Student: A serine stands out at this site, the one on which acyl carrier proteins bear their phosphopantetheine arm. Our target is a Streptomyces acyl carrier protein: MTQASPQALPEQLVALLTQHLEVHADPADLTPTTTFESLGVDSLALMELVVAAEEEFGIVLPEDTLDLSPASTLADAARAFAGARHAR

The starting minibinder is: HEALVRRLAQDLIEKIRRMGRDPGIPAAEILRTIVRAVYSFVRDARRRGVPDEVIRELIRRIIEEIRRIDDRELAREAVRRVREVTERELARP

Backbone model:
Amino acid sequence: MTQASPQALPEQLVALLTQHLEVHADPADLTPTTTFESLGVDSLALMELVVAAEEEFGIVLPEDTLDLSPASTLADAARAFAGARHAR
Amino acid sequence: HEALVRRLAQDLIEKIRRMGRDPGIPAAEILRTIVRAVYSFVRDARRRGVPDEVIRELIRRIIEEIRRIDDRELAREAVRRVREVTERELARP
């Protein structure tokens, strides 16, 4: 039986959080249950993260990522990245 | 989706108000932050299916807040850049 690792977040998501948004956390401390608001990421920063994913990595997040909020977890975002398609 | 986008516009208005009153933020940084946020806002609103006319209404409100910034040169340049980026993004297919 295999499930998504609690510690296996997409590299691109971690990079956006640590480099673009400059969240103060070690990548190893970012967990699937961590919420965006606990990292200080508000709705505007989330909006910018979604746009930056496309700009930085060519990742176009699926329509269901439009429901992400600061209460969402990093696992929710990781699921959106798993469903993403490349554009540009 | 329109209600959420209107909330995001209000959040952006409040952020502009706070930045404009913070003497510790250089004018160039405020300008870049505003333009980047408006760019992302217009892109996000279009992806959510908000009509262009509603987006333009919300951008008008954002511009009103920009014009309240005490630094007149910054406010003038930010309005110019916001208008430019908004129309460029709305012109995309």

How do they meet?

Tutor: The binder's first helix lies against target Ser43 and Leu44, while its second crosses target Met47 and Val51 and the glutamates around them. All structures and binding effects here are predictions, and none should be taken as an experimental result. Each mutant is compared with the reference, the best design so far.

Student: Does the H1S mutant gain or lose affinity?

Tutor: Neither; predicted affinity is conserved. Binder His1 sits in a loop at the start of the chain with no lasting target contact, and serine finds none either. The reference stays.

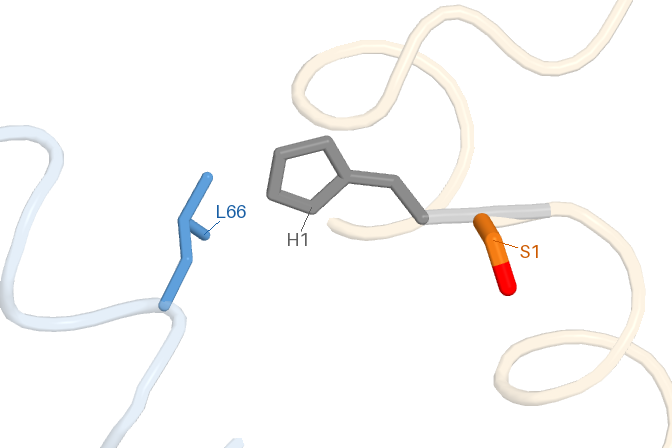
H1S near target Leu66, with the old side chain in gray, the new one in orange and the target residue in blue. The close-ups each come from a single predicted structure, whose polar contacts are dashed; the text goes by what most predictions agree on, which may be fewer bonds.

Student: Tell me plainly whether R48L helps or harms binding.

Tutor: It harms predicted binding. Arg48, on the binder's second helix, rests against target Leu66. The mutant cannot be placed reliably on the target, so there are no new contacts to explain the loss.

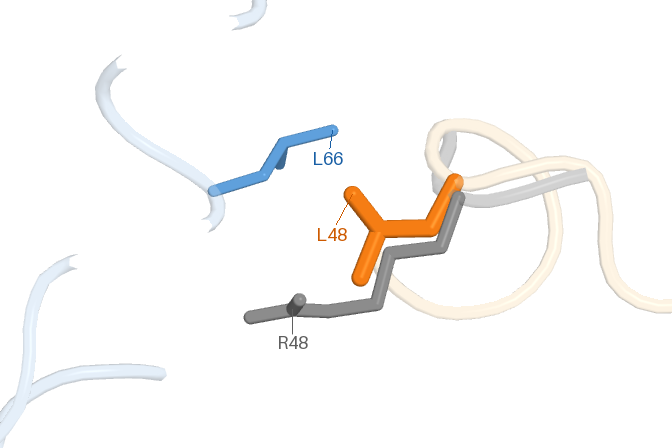
R48L laid onto the earlier design's pose, with target Leu66.

Student: Would you expect S40W to loosen the binder's hold?

Tutor: No, it tightens the modelled hold, and this becomes the reference. Ser40, on the binder's second helix, touches target Glu48 and Val51. Tryptophan keeps both, reaches target His20 and hydrogen-bonds to Glu48, so its broad ring and polar NH seem to suit this mixed surface. Elsewhere, binder Asp11 gains a hydrogen bond to target Ser43, while binder Tyr39 loses its bond to target Glu55.

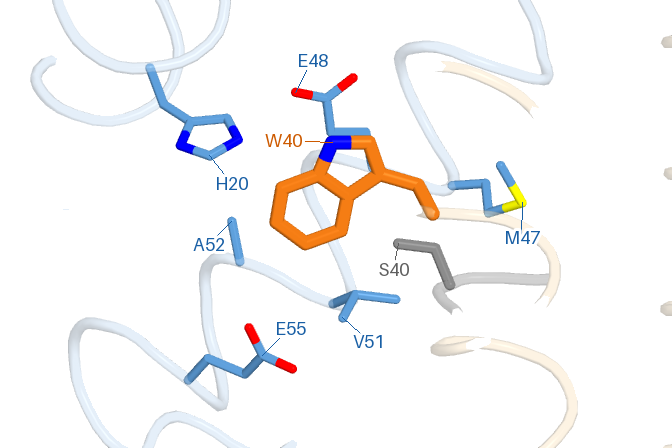
S40W with target His20, Glu48 and Val51.

Student: On this new reference, does H1S gain or lose affinity?

Tutor: It gains predicted affinity and is carried forward. Here binder His1 hydrogen-bonds to target Glu63. Serine gives that up and has no steady partner, while binder Trp40 adds contact with target Ala52. The local contacts don't explain the gain, but evidently one replacement can fare differently in different backgrounds.

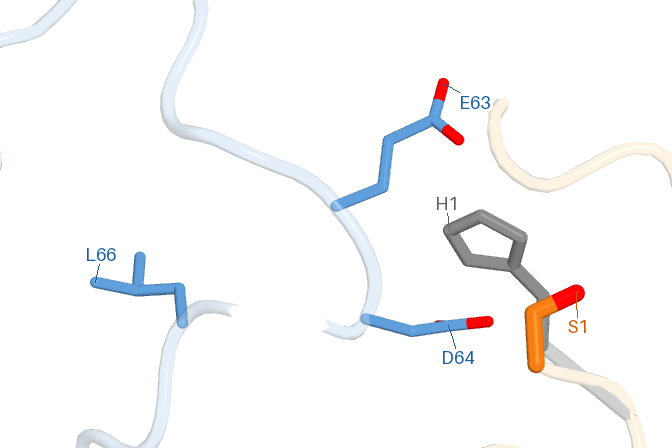
H1S with target Glu63, Asp64 and Leu66.

Student: Does A37L help or harm?

Tutor: It harms predicted binding greatly. Ala37, on the binder's second helix, only grazes target Met47, and the mutant has no dependable bound arrangement. Leucine might crowd the bulky Trp40 a helical turn away, but that is conjecture.

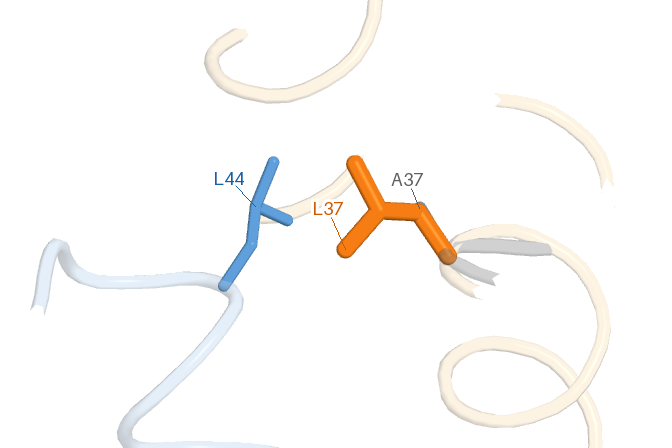
A37L laid onto the earlier design's pose, with target Leu44.

Student: Would A37L+D44L+R48L loosen the hold?

Tutor: Yes, the computed hold is much looser. Along the binder's second helix, Leu37 now meets target Leu44, and binder Leu44 touches target Met47 and Val51 as the aspartate does. Binder Leu48 skims target Glu63, like the arginine, and also target Leu66, which binder Leu4 now contacts. These reasonable-looking contacts don't account for the loss, and no single replacement can be blamed.

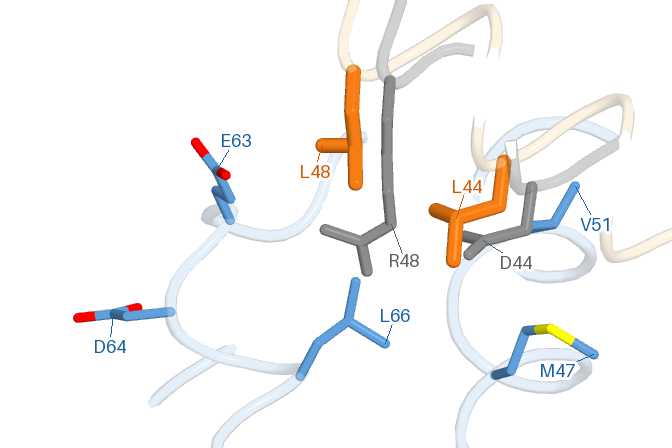
D44L+R48L with target Met47, Val51, Glu63 and Leu66.

Student: Does R48L alone gain or lose affinity against the present reference?

Tutor: It loses a great deal of predicted affinity. Binder Arg48 only brushes target Glu63 here, yet the leucine mutant settles into no trustworthy position. Losing a positive charge near an acidic target may matter in this background, though the contacts leave that open.

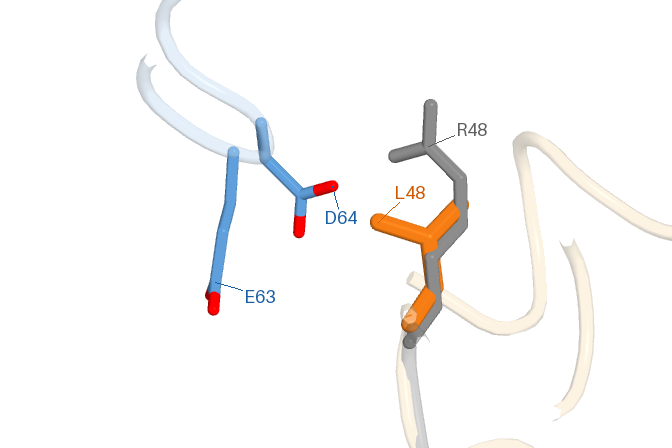
R48L laid onto the earlier design's pose, with target Glu63 and Asp64.

Student: Tell me whether W40S+D44L+R48L helps or harms.

Tutor: It helps predicted binding and becomes the reference, with Ser1 retained. Back as serine, binder position 40 gives up target His20, Ala52 and the hydrogen bond to Glu48, and sits against Met47, Glu48 and Val51. Binder Leu44 touches target Met47 and Leu66, where aspartate touches Met47 and Val51, and binder Leu48 settles against target Glu63. Binder Leu4 also reaches target Leu66, and binder Tyr39 regains its bond to target Glu55.

Leucine plausibly suits that greasy patch better than aspartate, whose charge is costly to shield from water. Still, the credit belongs to the combination, since the same leucines fare badly alongside binder Leu37 and Trp40.

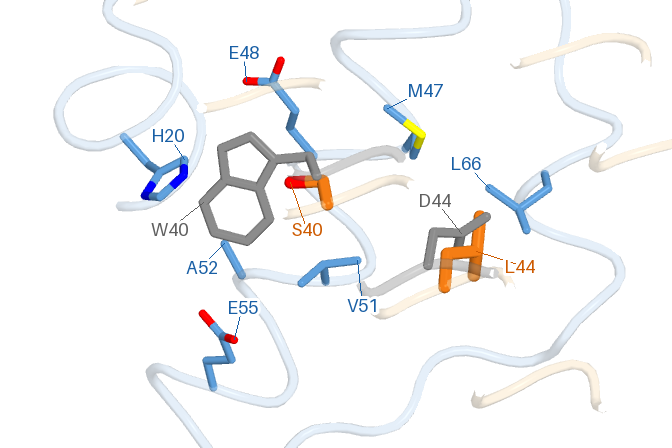
W40S+D44L with target His20, Met47, Glu48, Val51 and Leu66.

Student: Would you expect L48E to loosen the hold?

Tutor: No, the predicted hold is about the same, and the reference stays. Glutamate lies against target Glu63 as leucine does, although this brings like charges together. The backbone of binder Ser1 gains a hydrogen bond to that same Glu63, which may offset the repulsion.

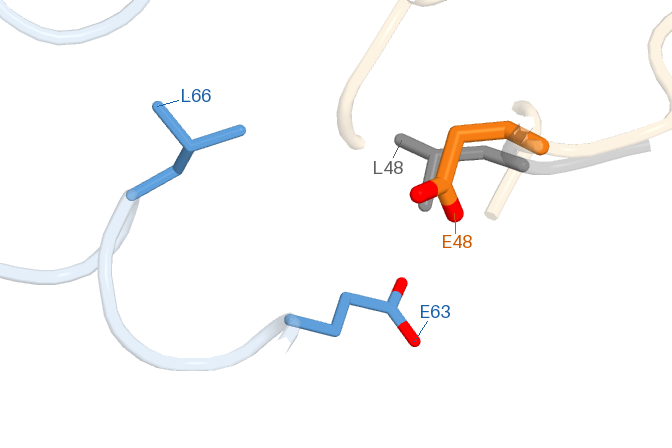
L48E with target Glu63 and Leu66.

Student: Does the A37Y mutant gain or lose affinity?

Tutor: Neither; computed affinity is conserved, so alanine stays. Binder Ala37 hardly reaches target Met47 and Glu48, whereas tyrosine leans on target Leu44 and Met47 without evident benefit. Size alone therefore cannot explain the A37L result. Shape may matter, or the changed neighbours, including serine at binder position 40.

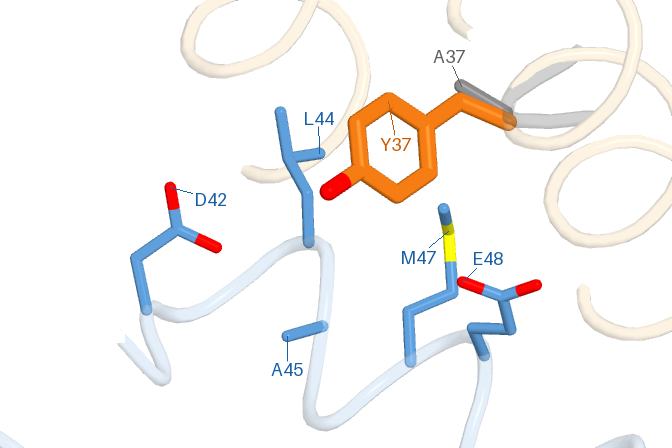
A37Y with target Leu44, Met47 and Glu48.

Student: Is F41L a help or a harm?

Tutor: Neither, really, in the prediction. Phe41, on the binder's second helix, contacts target Met47, and so does leucine, though binder Arg43 slips off target Val51. A hydrophobic side chain seems to be enough here, with or without a ring. The reference keeps phenylalanine.

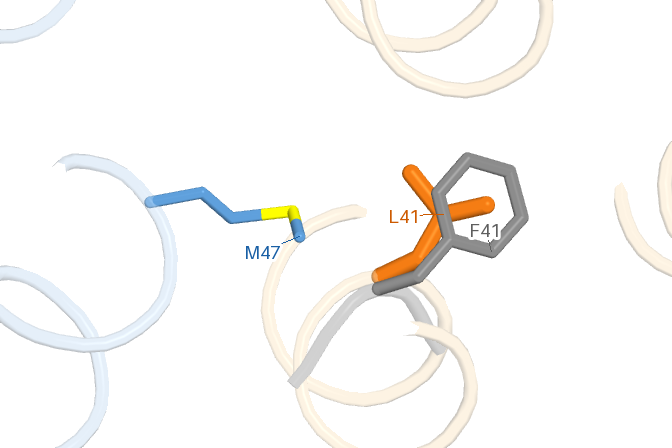
F41L with target Met47.

Student: Would Y39K loosen the hold?

Tutor: Yes, it is predicted to loosen. Tyr39, on the binder's second helix, lies along target Glu55 and hydrogen-bonds to it. Lysine makes no persistent contact, and binder Ser40 loses touch with target Met47. An opposite charge on a flexible chain is apparently no substitute for a well-placed ring and hydroxyl.

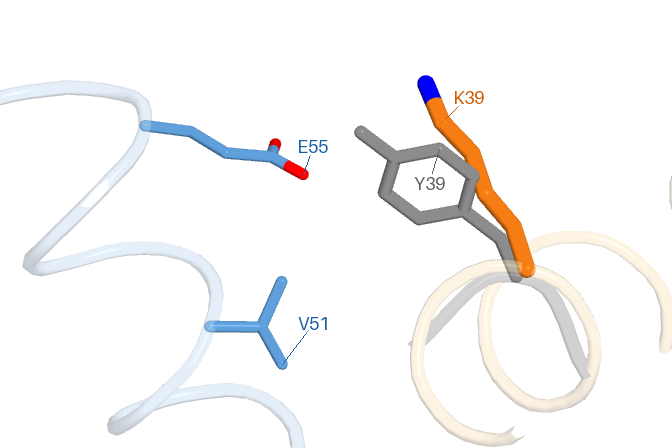
Y39K with target Val51 and Glu55.

Student: Explain whether S40I gains or loses affinity.

Tutor: It loses predicted affinity by a wide margin. Isoleucine touches target Met47, Glu48 and Val51, just as serine does, and binder Leu44 gains Val51. But binder Asp11 loses target Ser43 and Leu44, and binder Phe41 loses target Met47. Since the larger tryptophan works in an earlier background, I suspect shape: isoleucine branches right beside the backbone and may shift how the helices sit.

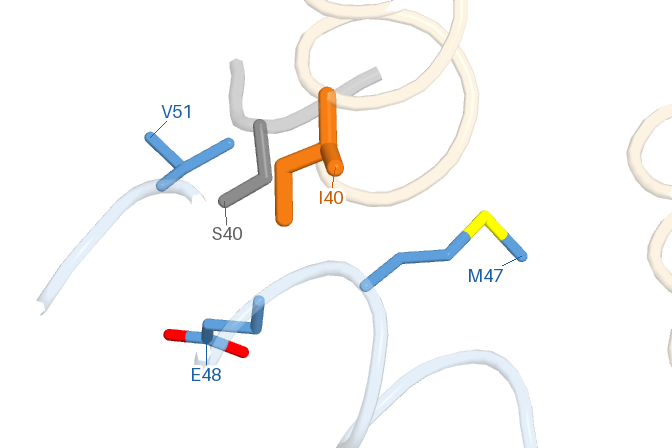
S40I with target Met47, Glu48 and Val51.

Student: Plainly, does R47V help or harm?

Tutor: It harms modelled binding. Arg47, on the binder's second helix, forms a salt bridge with target Glu54. Valine, short and uncharged, finds no steady partner, so the missing bridge is the likely cost.

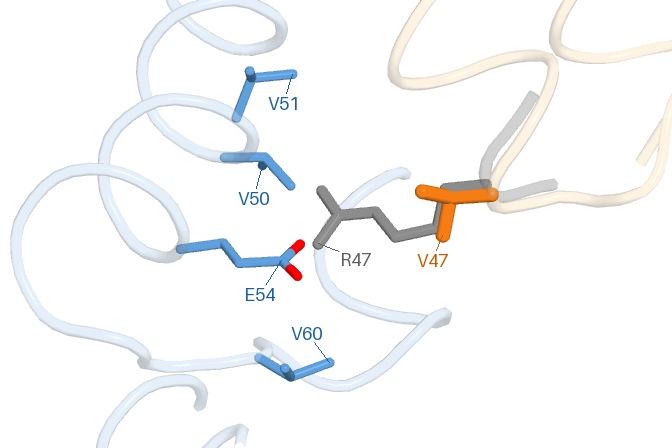
R47V with target Val50, Val51, Glu54 and Val60.

Student: Would you expect L8N to loosen the hold?

Tutor: Yes, the expected hold is looser. Leu8, on the binder's first helix, covers target Ser43 and Met47, while asparagine keeps only Met47. A polar amide is probably a poorer neighbour for methionine than leucine's hydrocarbon.

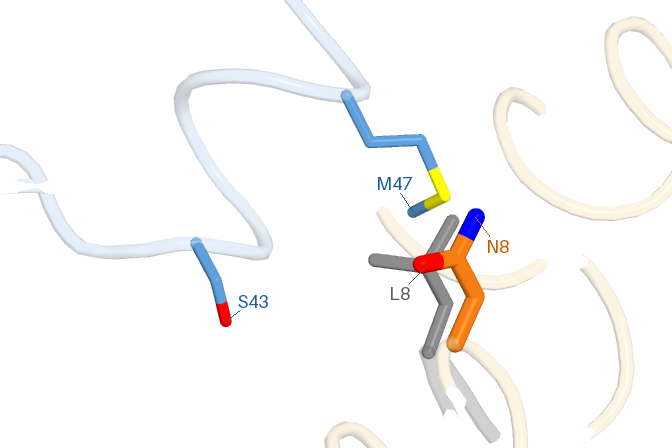
L8N with target Ser43 and Met47.

Student: Does Y39L+S40Y+L44M gain or lose affinity?

Tutor: Neither; predicted affinity is about level, and the reference stands. Binder Leu39 lets go of target Glu55. Binder Tyr40 keeps target Glu48 and Val51 and trades Met47 for a hydrogen bond to His20. Binder Met44 adds target Val50 and Val51 to Met47 and Leu66. Gains may balance losses, but this mutant cannot separate them.

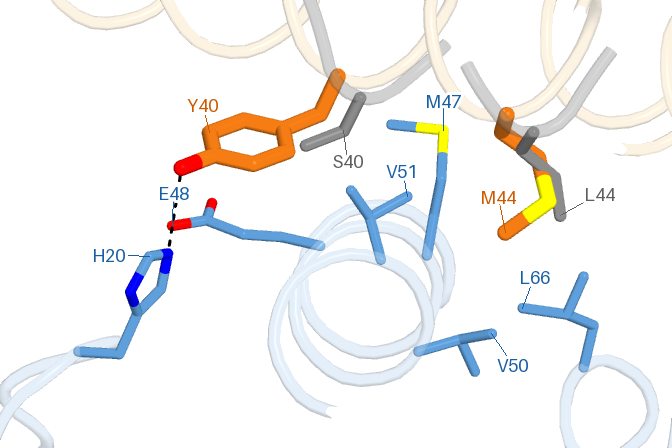
S40Y+L44M with target His20, Met47, Glu48, Val50, Val51 and Leu66.

Student: Does L12D help or harm binding?

Tutor: It harms predicted binding severely. Leu12, on the binder's first helix, nestles against target Leu44, whereas aspartate only grazes that residue and target Met47. Binder Asp11, Ser40 and Phe41 lose contact with target Leu44, Val51 and Met47, respectively. Binder Leu44 picks up target Val50 and Val51, and binder Arg47 reaches target Val60. This suggests that a charge beside the hydrophobic surface pushes the binder into a poorer fit.

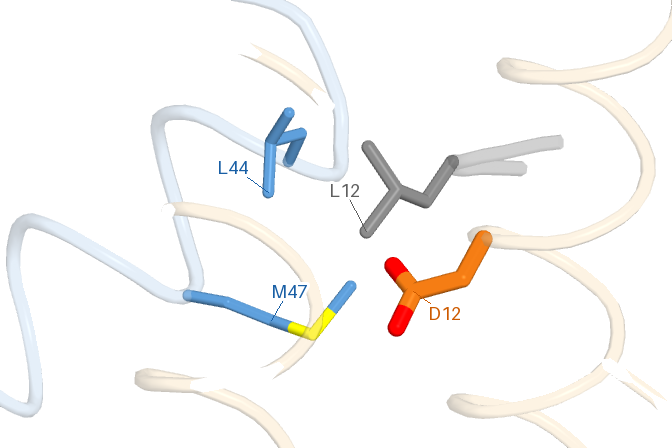
L12D with target Leu44 and Met47.

Student: Which design comes out best overall?

Tutor: The one carrying H1S+D44L+R48L, with position 40 back at serine. It is predicted to bind far better than the start, and its interface is modelled with confidence. Its sequence is: SEALVRRLAQDLIEKIRRMGRDPGIPAAEILRTIVRAVYSFVRLARRLGVPDEVIRELIRRIIEEIRRIDDRELAREAVRRVREVTERELARP

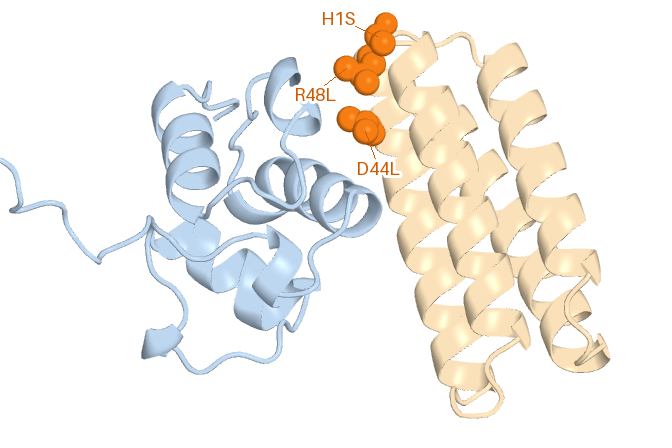
The whole final complex, with the target in pale blue, the binder in pale orange and the side chains that differ from the start as orange spheres.

Student: So what does this target want from a binder?

Tutor: The predictions favor hydrophobic cover over target Leu44, Met47 and Leu66. The binder supplies it through Leu4, Leu8 and Leu12 on its first helix, and through phenylalanine or leucine at 41 and leucine at 44 on its second, though the evidence for 44 comes only from combinations.

Around that core they favor well-placed polar partners, notably binder Tyr39 for target Glu55 and binder Arg47 for target Glu54. The modelled interface also pairs binder Asp11, Lys15, Arg36 and Arg43 with target Ser43, Asp42, Glu48 and Glu55, respectively, although no mutant tests those positions.

Binder position 40 takes serine or, in some backgrounds, an aromatic ring that can hydrogen-bond. Alanine suffices at 37, and the effects at 1 and 48 depend on the rest of the design. In the binder, the predictions disfavor asparagine at 8, aspartate at 12, lysine at 39, isoleucine at 40, valine at 47, leucine at 37 alongside Trp40, and leucine at 48 while Asp44 remains.